Researcher: The starting design is a nanobody against an acyl-CoA thioesterase from Terriglobia.

Target: MSTRAPFAWRSRIRFVDTDASCRIHYSALFRHLETAEDEFMRSLGFAYSERAPAHLSYPRVHVEADYLAALRYDDPIYITVGVSKLGTSSYTLEFNVYLEETSEVAASGIVTVVCMSTKTQKACPLPEDLREALSGQRT

Binder: DVQLQESGGGLVQAGGSLRLSCAASGSIDSFFIVGWWRQAPGKEREFVARITDDGSIYLADSVKGRFTISIDSAENTLALQMNRLKPEDTAVYYCFAVGSYLYWGQGTQVTVSS

Predicted starting complex, target first:
């Protein structure tokens, strides 16, 4: 199965992510998913920190997460990122969060991103170079 | 892109031993995790063992004391030494590696006869 493998990003559950029991607060997962998304896009040459063309923005319009095993302070993890759907004006990223120690999937999620014209405030087609880069990452 | 290729599978009687190897087309030292999964017919993939870049080893409970995982950096290979094999160890064994991407190989069949 040496097929199209998903992007992977190594991380660690931080103290600030957790509640008094040292388990991850359910909302803190999304900060980790966003960091993995940022690094994924950087690896494709589309880092979010670089200015997007003035006429485009990329709001996230949908997020989902499933919590499958405990994530605790100081757990080393890695997050895989792939493109599960690619539309004309949108794409959906799929995430799996693995505990590094056991290779168990502790959480999963999706994020849907829309390309929007800042001029019209309406969805518009993805730039061709971005679409091509994302199509190479379909899972 | 990285290619992983397993070898060393085969047919063996219960109580026997096999040594699996995984060759990588890129440097095996570039991954932060390398390891093995297996899949028996009609079952989901099962984690077997892995090594992290700091040398930490973890084995699934079902294989502890019987299997040993190791890296040969000079040969650029990952190995799985399987001793005291049981019929329930019968599966396709997949090498995997995690770095900037998660890779796995094509698999090698291990069959343990009673």
């Amino acid at each position: 199965m040496s097929t199209r493998a998903p992007f992977a990003w190594r991380s660690r559950i931080r103290f600030v992510d957790t509640d008094a029991s040292c388990r991850i607060h359910y909302s803190a997962l999304f900060r980790h998913l966003e960091t993995a998304e940022d690094e994924f896009m950087r690896s494709l040459g589309f880092a979010y920190s670089e200015r997007a063309p003035a006429h485009l923005s990329y709001p996230r319009v949908h997020v989902e997460a499933d919590y499958l095993a405990a994530l605790r302070y100081d757990d080393p993890i890695y997050i895989t990122v792939g493109v599960s759907k690619l539309g004309t004006s949108s794409y959906t990223l799929e995430f799996n969060v693995y505990l590094e120690e056991t290779s168990e999937v502790a959480a999963s999620g999706i994020v849907t991103v829309v390309c929007m014209s800042t001029k019209t405030q309406k969805a518009c087609p993805l730039p061709e170079d971005l679409r091509e880069a994302l199509s190479g990452q379909r899972t | 892109d990285v290619q992983l290729q397993e070898s060393g599978g085969g047919l063996v009687q219960a109580g026997g031993s096999l040594r699996l190897s995984c060759a990588a087309s890129g440097s095996i030292d570039s991954f932060f995790i390398v390891g093995w999964w297996r899949q028996a017919p009609g079952k989901e993939r099962e984690f077997v063992a892995r090594i992290t870049d700091d040398g930490s080893i973890y084995l699934a409970d079902s294989v502890k004391g019987r299997f040993t995982i190791s890296i040969d950096s000079a040969e650029n290979t990952l190995a799985l030494q399987m001793n005291r094999l049981k019929p329930e160890d019968t599966a396709v064994y997949y090498c995997f590696a995690v770095g900037s991407y998660l890779y796995w190989g094509q698999g090698t069949q291990v069959t343990v006869s009673s």

How does it sit?

Modeller: All structures and outcomes here are computed, with no measurements behind them. Numbering runs sequentially along each chain, not by an antibody scheme. The binder's CDR3 lies along target residues A5 to A8, with binder S100 and L102 hydrogen-bonding backbone to backbone with target A8 and P6. CDR1 covers target R10 and Y78, CDR2 faces the acidic loop carrying target E100 and E101, and the framework touches target M1, S2 and S103.

Researcher: Take F32->P in CDR1 with Y103->L in CDR3. F32 rests on target R10 and Y78, and Y103 on target A5. Does the pair hurt or help?

Modeller: It hurts predicted binding badly, leaving no reliable pose. Proline removes an aromatic face and may distort CDR1, though either mutation could be responsible.

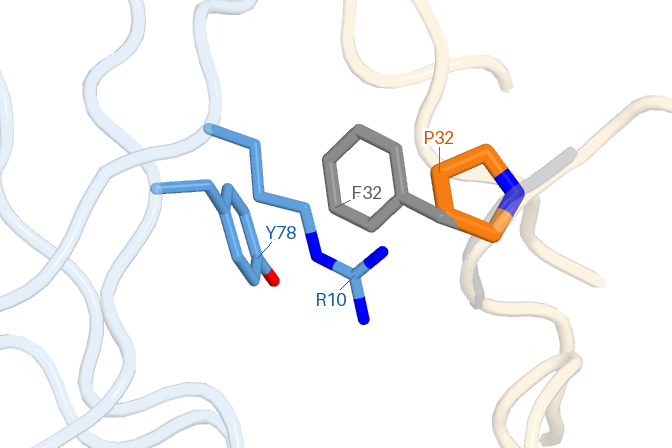
F32->P is overlaid on the parent's pose near target R10 and Y78, with the old side chain gray, the new one orange and target residues blue. These views use one predicted model apiece and draw its polar contacts as dashes; the text follows the consensus of the predictions, so the two can differ.

Researcher: Rate R50->E with D53->W, both in CDR2. R50 hydrogen-bonds to the backbone of target E100 and E101, while D53 forms a salt bridge with target R10 and sits near E100.

Modeller: Strongly negative for predicted affinity. The binder has no clear placement, plausibly because it loses a salt bridge and brings an acid to an acidic loop.

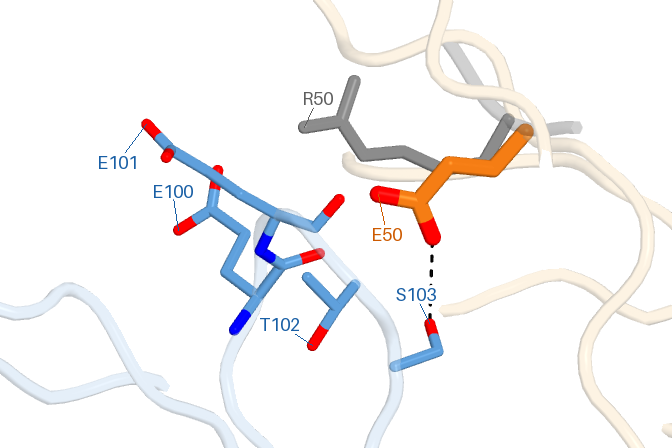
R50->E is shown beside target E100, E101, T102 and S103.

Researcher: How does F32->L with L102->F compare with the parent? F32 covers target R10 and Y78, and the L102 side chain meets target P6 and T80.

Modeller: It probably underperforms by a wide margin, with no convincing complex predicted. Both positions stay hydrophobic, so shape seems to matter at one or both.

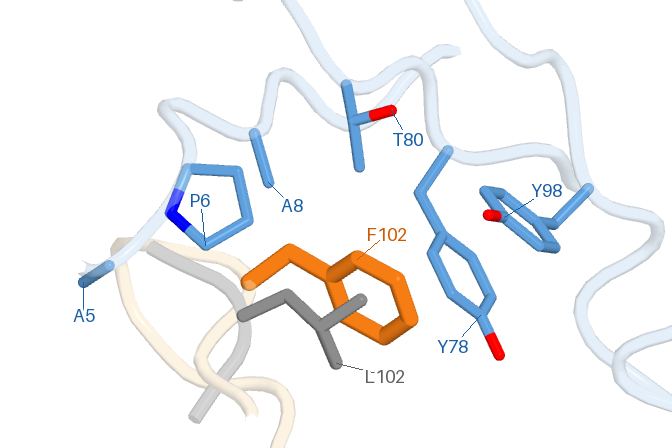
L102->F is shown among target P6, Y78, T80 and Y98.

Researcher: Would you keep or drop R50->T with L102->E? These change the contacts with target E100 and E101, and with P6 and T80.

Modeller: Drop it; predicted binding suffers greatly, and the pose is uncertain. Threonine may be too short to reach the loop, and glutamate puts a charge on a largely nonpolar patch.

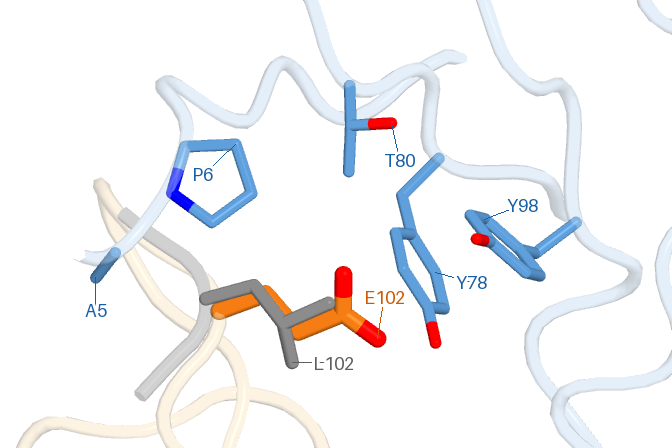
L102->E is shown with target P6, Y78, T80 and Y98.

Researcher: Consider F32->L, G99->D and Y101->L. F32 lies on target R10 and Y78; in CDR3, G99 grazes target A8 and Y101 covers target A5, P6 and F7. Would skipping this variant mean missing a better binder?

Modeller: No, predicted binding declines steeply, with no dependable pose. Losing two aromatic rings could explain it, as could crowding where glycine sat.

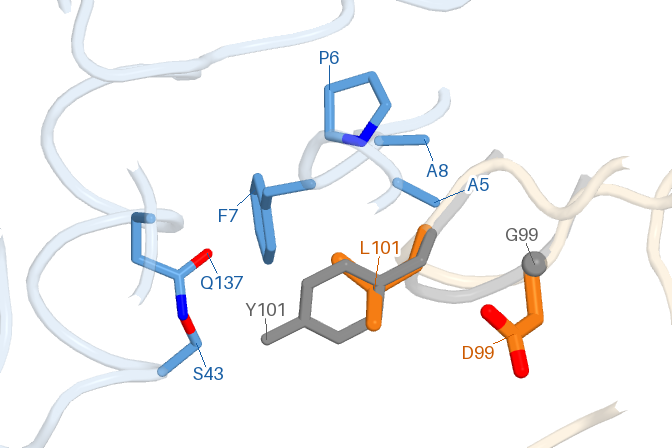
Y101->L and G99->D are overlaid on the parent's pose near target A5 to A8.

Researcher: How does L102->I with Y103->L change affinity? L102 touches target P6 and T80, and Y103 touches target A5.

Modeller: It is predicted to lower it sharply, and no firm placement emerges. Isoleucine branches next to the backbone and may fit poorly, but the lost tyrosine could also matter.

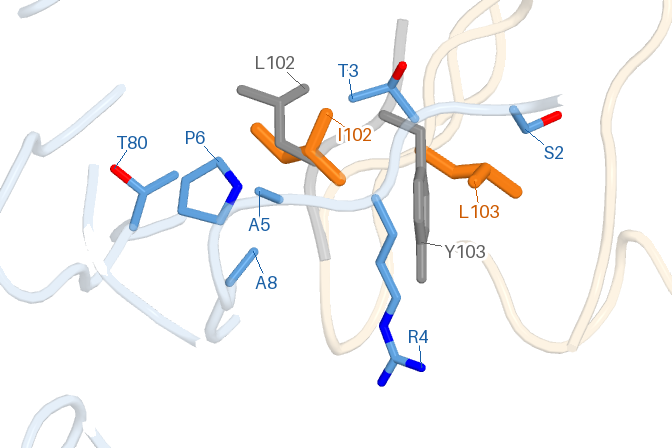
L102->I and Y103->L are shown near target A5, P6 and T80.

Researcher: Does Y58->K in CDR2 with Y101->H hurt or help? Y58 leans on target E101 and T102, and Y101 on target A5 to F7.

Modeller: It helps predicted binding, and this variant becomes the parent. K58 forms a salt bridge with target E101, while H101 keeps the tyrosine's contacts. Binder F96 also gains contact with target S103, and binder L102 with target Y98. A positive charge by the acidic loop is a plausible reason, though neither mutation is tested alone.

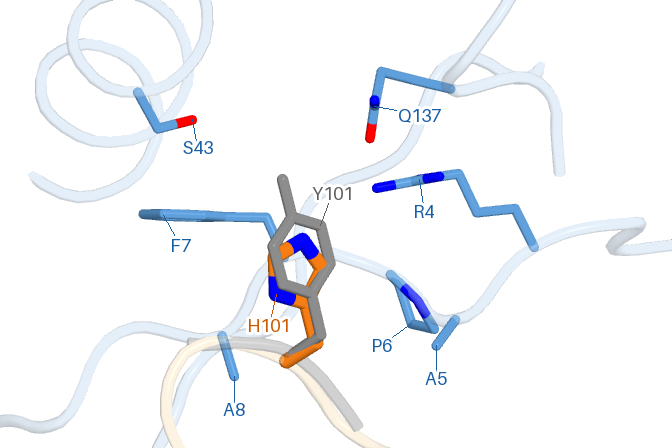
Y101->H is shown against target A5, P6 and F7.

Researcher: Rate F32->D with H101->Y. F32 is the ring over target R10 and Y78, and H101 lies along target A5 to F7.

Modeller: Very negative, most likely, with no trustworthy pose predicted. Tyrosine at 101 is tolerated in the starting design, so suspicion falls on the small, charged aspartate replacing a ring.

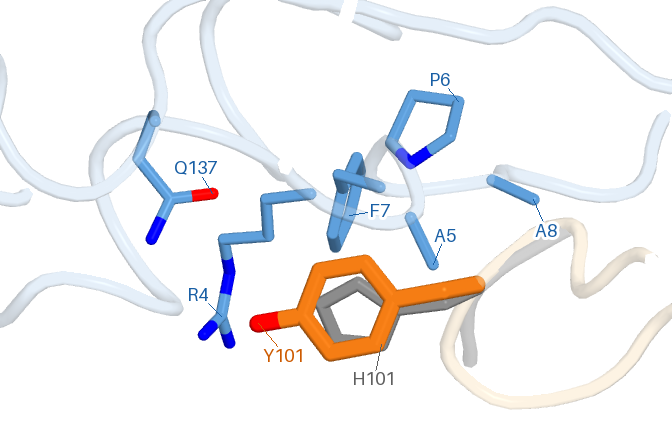
H101->Y is overlaid on the parent's pose beside target A5, P6 and F7.

Researcher: Evaluate I33->L, F96->Y and H101->Y against the parent. I33 in CDR1 touches target Y78 and E100, F96 in CDR3 touches target S103, and H101 touches target A5 to F7.

Modeller: It is predicted to outperform the parent, and replaces it. L33 and Y101 keep the same partners, and Y96 adds a hydrogen bond to target S103, although binder R50 loses its bond to the target E100 backbone. The new hydroxyl at 96 may contribute, but the credit cannot be separated.

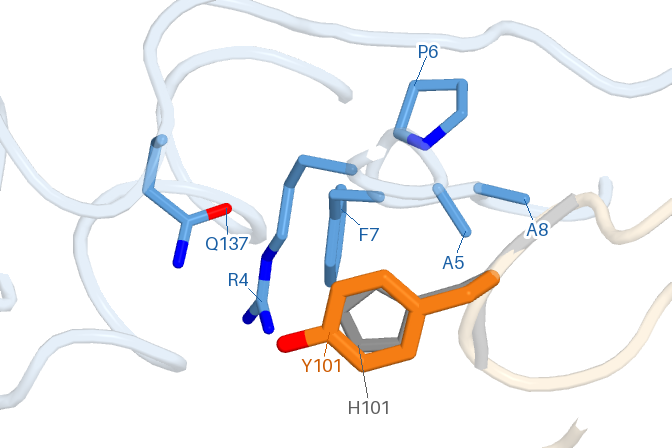
H101->Y is shown with target A5, P6 and F7.

Researcher: Would you keep or drop F32->W with T52->V? F32 now contacts target R10, Y78 and E100, and T52 in CDR2 contacts target E100.

Modeller: Keep it; predicted binding improves, making this the parent. Both new residues retain those partners, while binder L33 loses touch with target E100. The contacts alone don't explain the gain, though tryptophan's broader ring may cover the patch more fully.

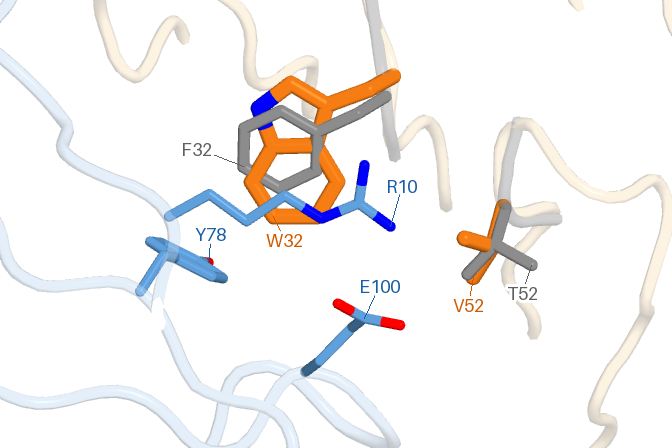
F32->W and T52->V are shown with target R10, Y78 and E100.

Researcher: Take W32->Q, K58->Y and Y96->S. W32 covers target R10, Y78 and E100, K58 touches target E101, and Y96 hydrogen-bonds to target S103. Would leaving this out mean missing a better binder?

Modeller: No, modelled binding falls a long way, and the binder cannot be placed reliably. Glutamine and serine probably fail to fill the space the rings occupied, and the lysine's charge goes too.

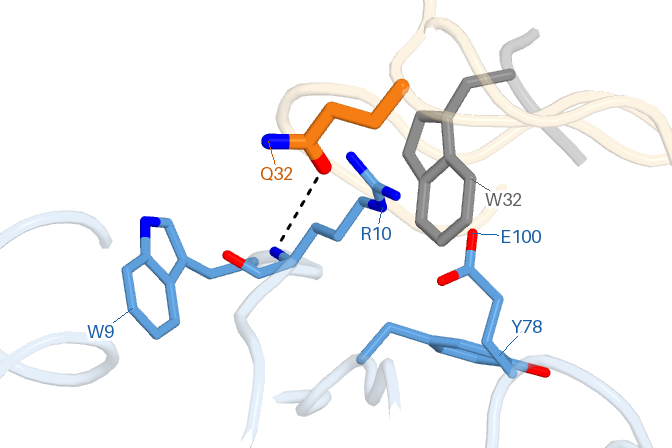
W32->Q is shown near target W9, R10, Y78 and E100.

Researcher: How does W32->Q with L33->F change affinity? Both parent residues touch target Y78, and W32 also reaches target R10 and E100.

Modeller: Expected affinity drops greatly, with no credible pose. A ring at 33 apparently cannot replace the one at 32, and may itself crowd the site.

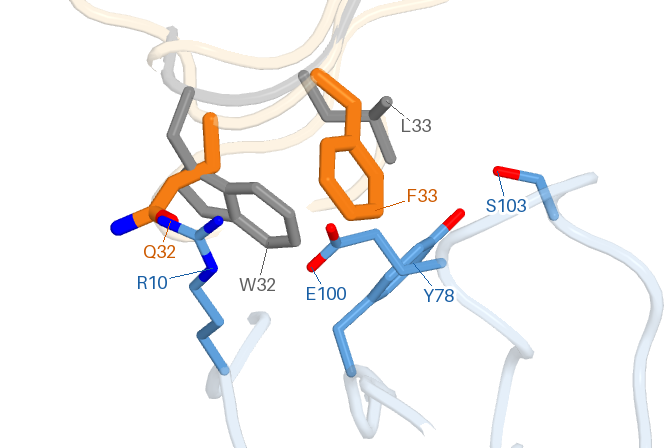
W32->Q and L33->F are overlaid on the parent's pose near target R10, Y78 and E100.

Researcher: Does K58->R with L102->I hurt or help? K58 touches target E101, and L102 now nestles among target P6, Y78, T80 and Y98.

Modeller: It hurts predicted binding severely, although a pose remains. R58 forms a salt bridge with target E101, and binder R50 regains its bond to the target E100 backbone. I102 contacts target A5 and P6 and bonds to their backbone, but loses Y78, T80 and Y98. That lost packing probably outweighs the added polar contacts.

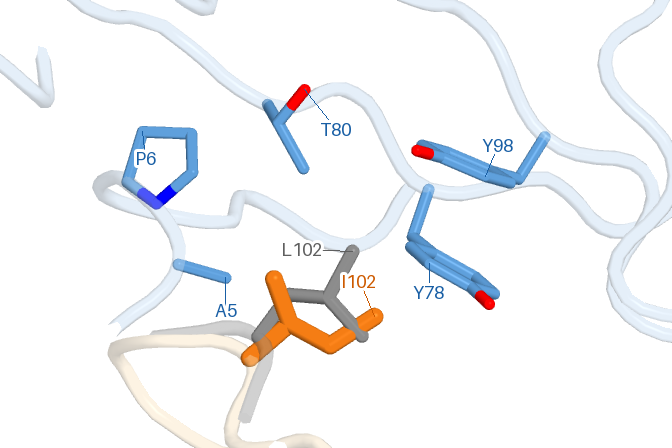
L102->I is shown with target A5, P6, Y78, T80 and Y98.

Researcher: Rate W32->K with L102->M. W32 lies over target R10, Y78 and E100, and L102 against target P6, Y78, T80 and Y98.

Modeller: Heavily negative for computed affinity, with the pose unresolved. Lysine may be repelled by target R10, and flexible methionine may not reproduce leucine's fit.

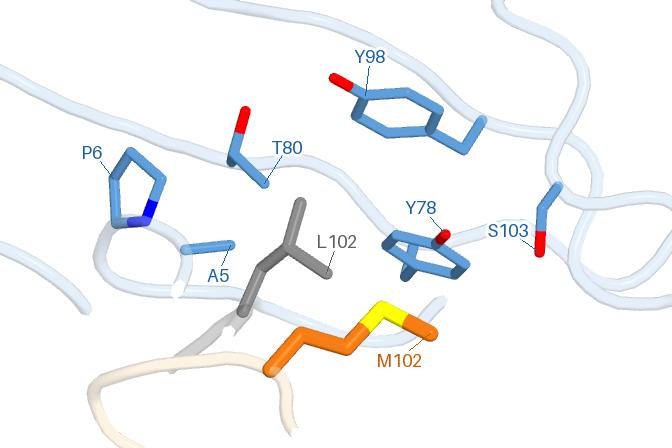
L102->M is shown among target P6, Y78, T80 and Y98.

Researcher: How does Y101->W with L102->T compare with the parent? Y101 spans target A5 to F7, and L102 occupies that same patch around target T80.

Modeller: It probably falls far short, as no well-defined complex is predicted. Threonine is smaller and more polar than leucine and branches like isoleucine, while tryptophan may be too bulky at 101.

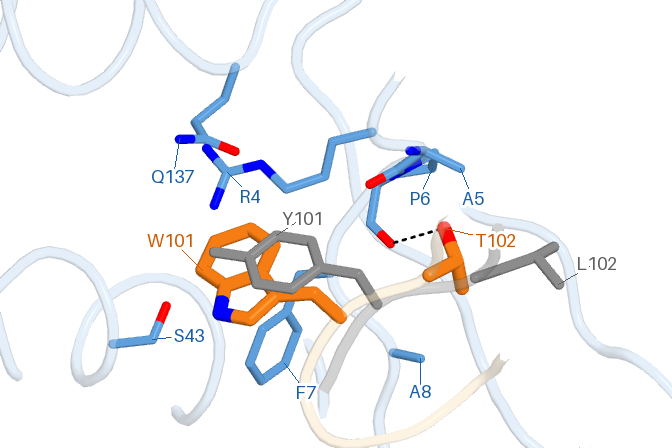
Y101->W and L102->T are shown beside target A5 to A8.

Researcher: Would you keep or drop R50->W with S100->R? R50 has a salt bridge to target E101 and a hydrogen bond to its backbone, and S100 pairs with the backbone of target A8.

Modeller: Drop it; predicted binding suffers heavily. W50 bonds to the backbone of target E100 and E101 but cannot make the salt bridge, although binder K58 gains one. R100 keeps the backbone pairing, touches target F7 and bonds to the target S43 backbone. Binder L33 trades target Y78 for E100, and binder V52 loses target E100. The lost charge at 50 and the disturbed packing may cost more than the new contacts return.

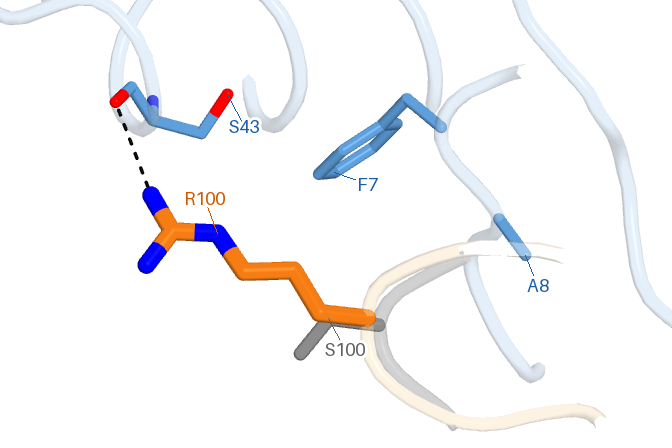
S100->R is shown with target F7, A8 and S43.

Researcher: Which design comes out best overall?

Modeller: The one carrying F32->W, I33->L, T52->V, Y58->K and F96->Y, with tyrosine restored at 101. Its interface is modelled with confidence, and it is predicted to be far better than the start.

Its sequence: DVQLQESGGGLVQAGGSLRLSCAASGSIDSFWLVGWWRQAPGKEREFVARIVDDGSIKLADSVKGRFTISIDSAENTLALQMNRLKPEDTAVYYCYAVGSYLYWGQGTQVTVSS

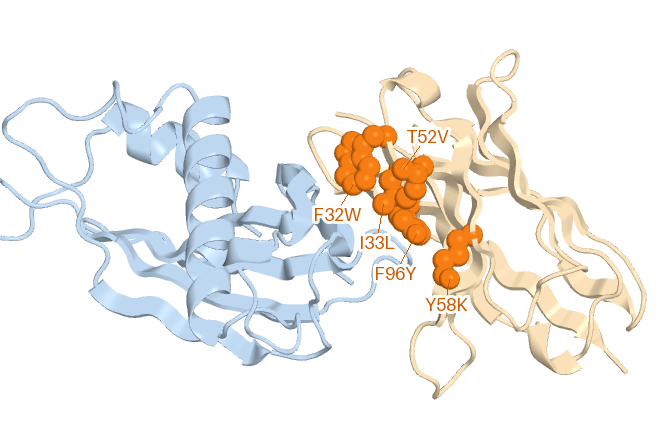
The whole final complex shows the target in pale blue and the binder in pale orange, with side chains that differ from the start as orange spheres.

Researcher: What does this target want from a binder?

Modeller: The mutations all come in groups, so single-position preferences are inferences. The predictions favor a broad aromatic ring at binder 32, over target R10 and Y78, and leucine at binder 102, against target P6, Y78, T80 and Y98. They favor CDR3 pairing with the backbone of target P6 and A8, with tyrosine or histidine at binder 101.

Around the acidic loop, they favor binder R50 and K58 facing target E101, aliphatic side chains at binder 33 and 52, and a tyrosine at binder 96 that hydrogen-bonds to target S103. Binder D53 supplies the opposite charge for target R10.

They argue against removing the ring at binder 32, giving up the positive charge at 50, or replacing leucine at 102, even with a close relative. Extra hydrogen bonds and salt bridges do not appear to make up for lost packing around target Y78.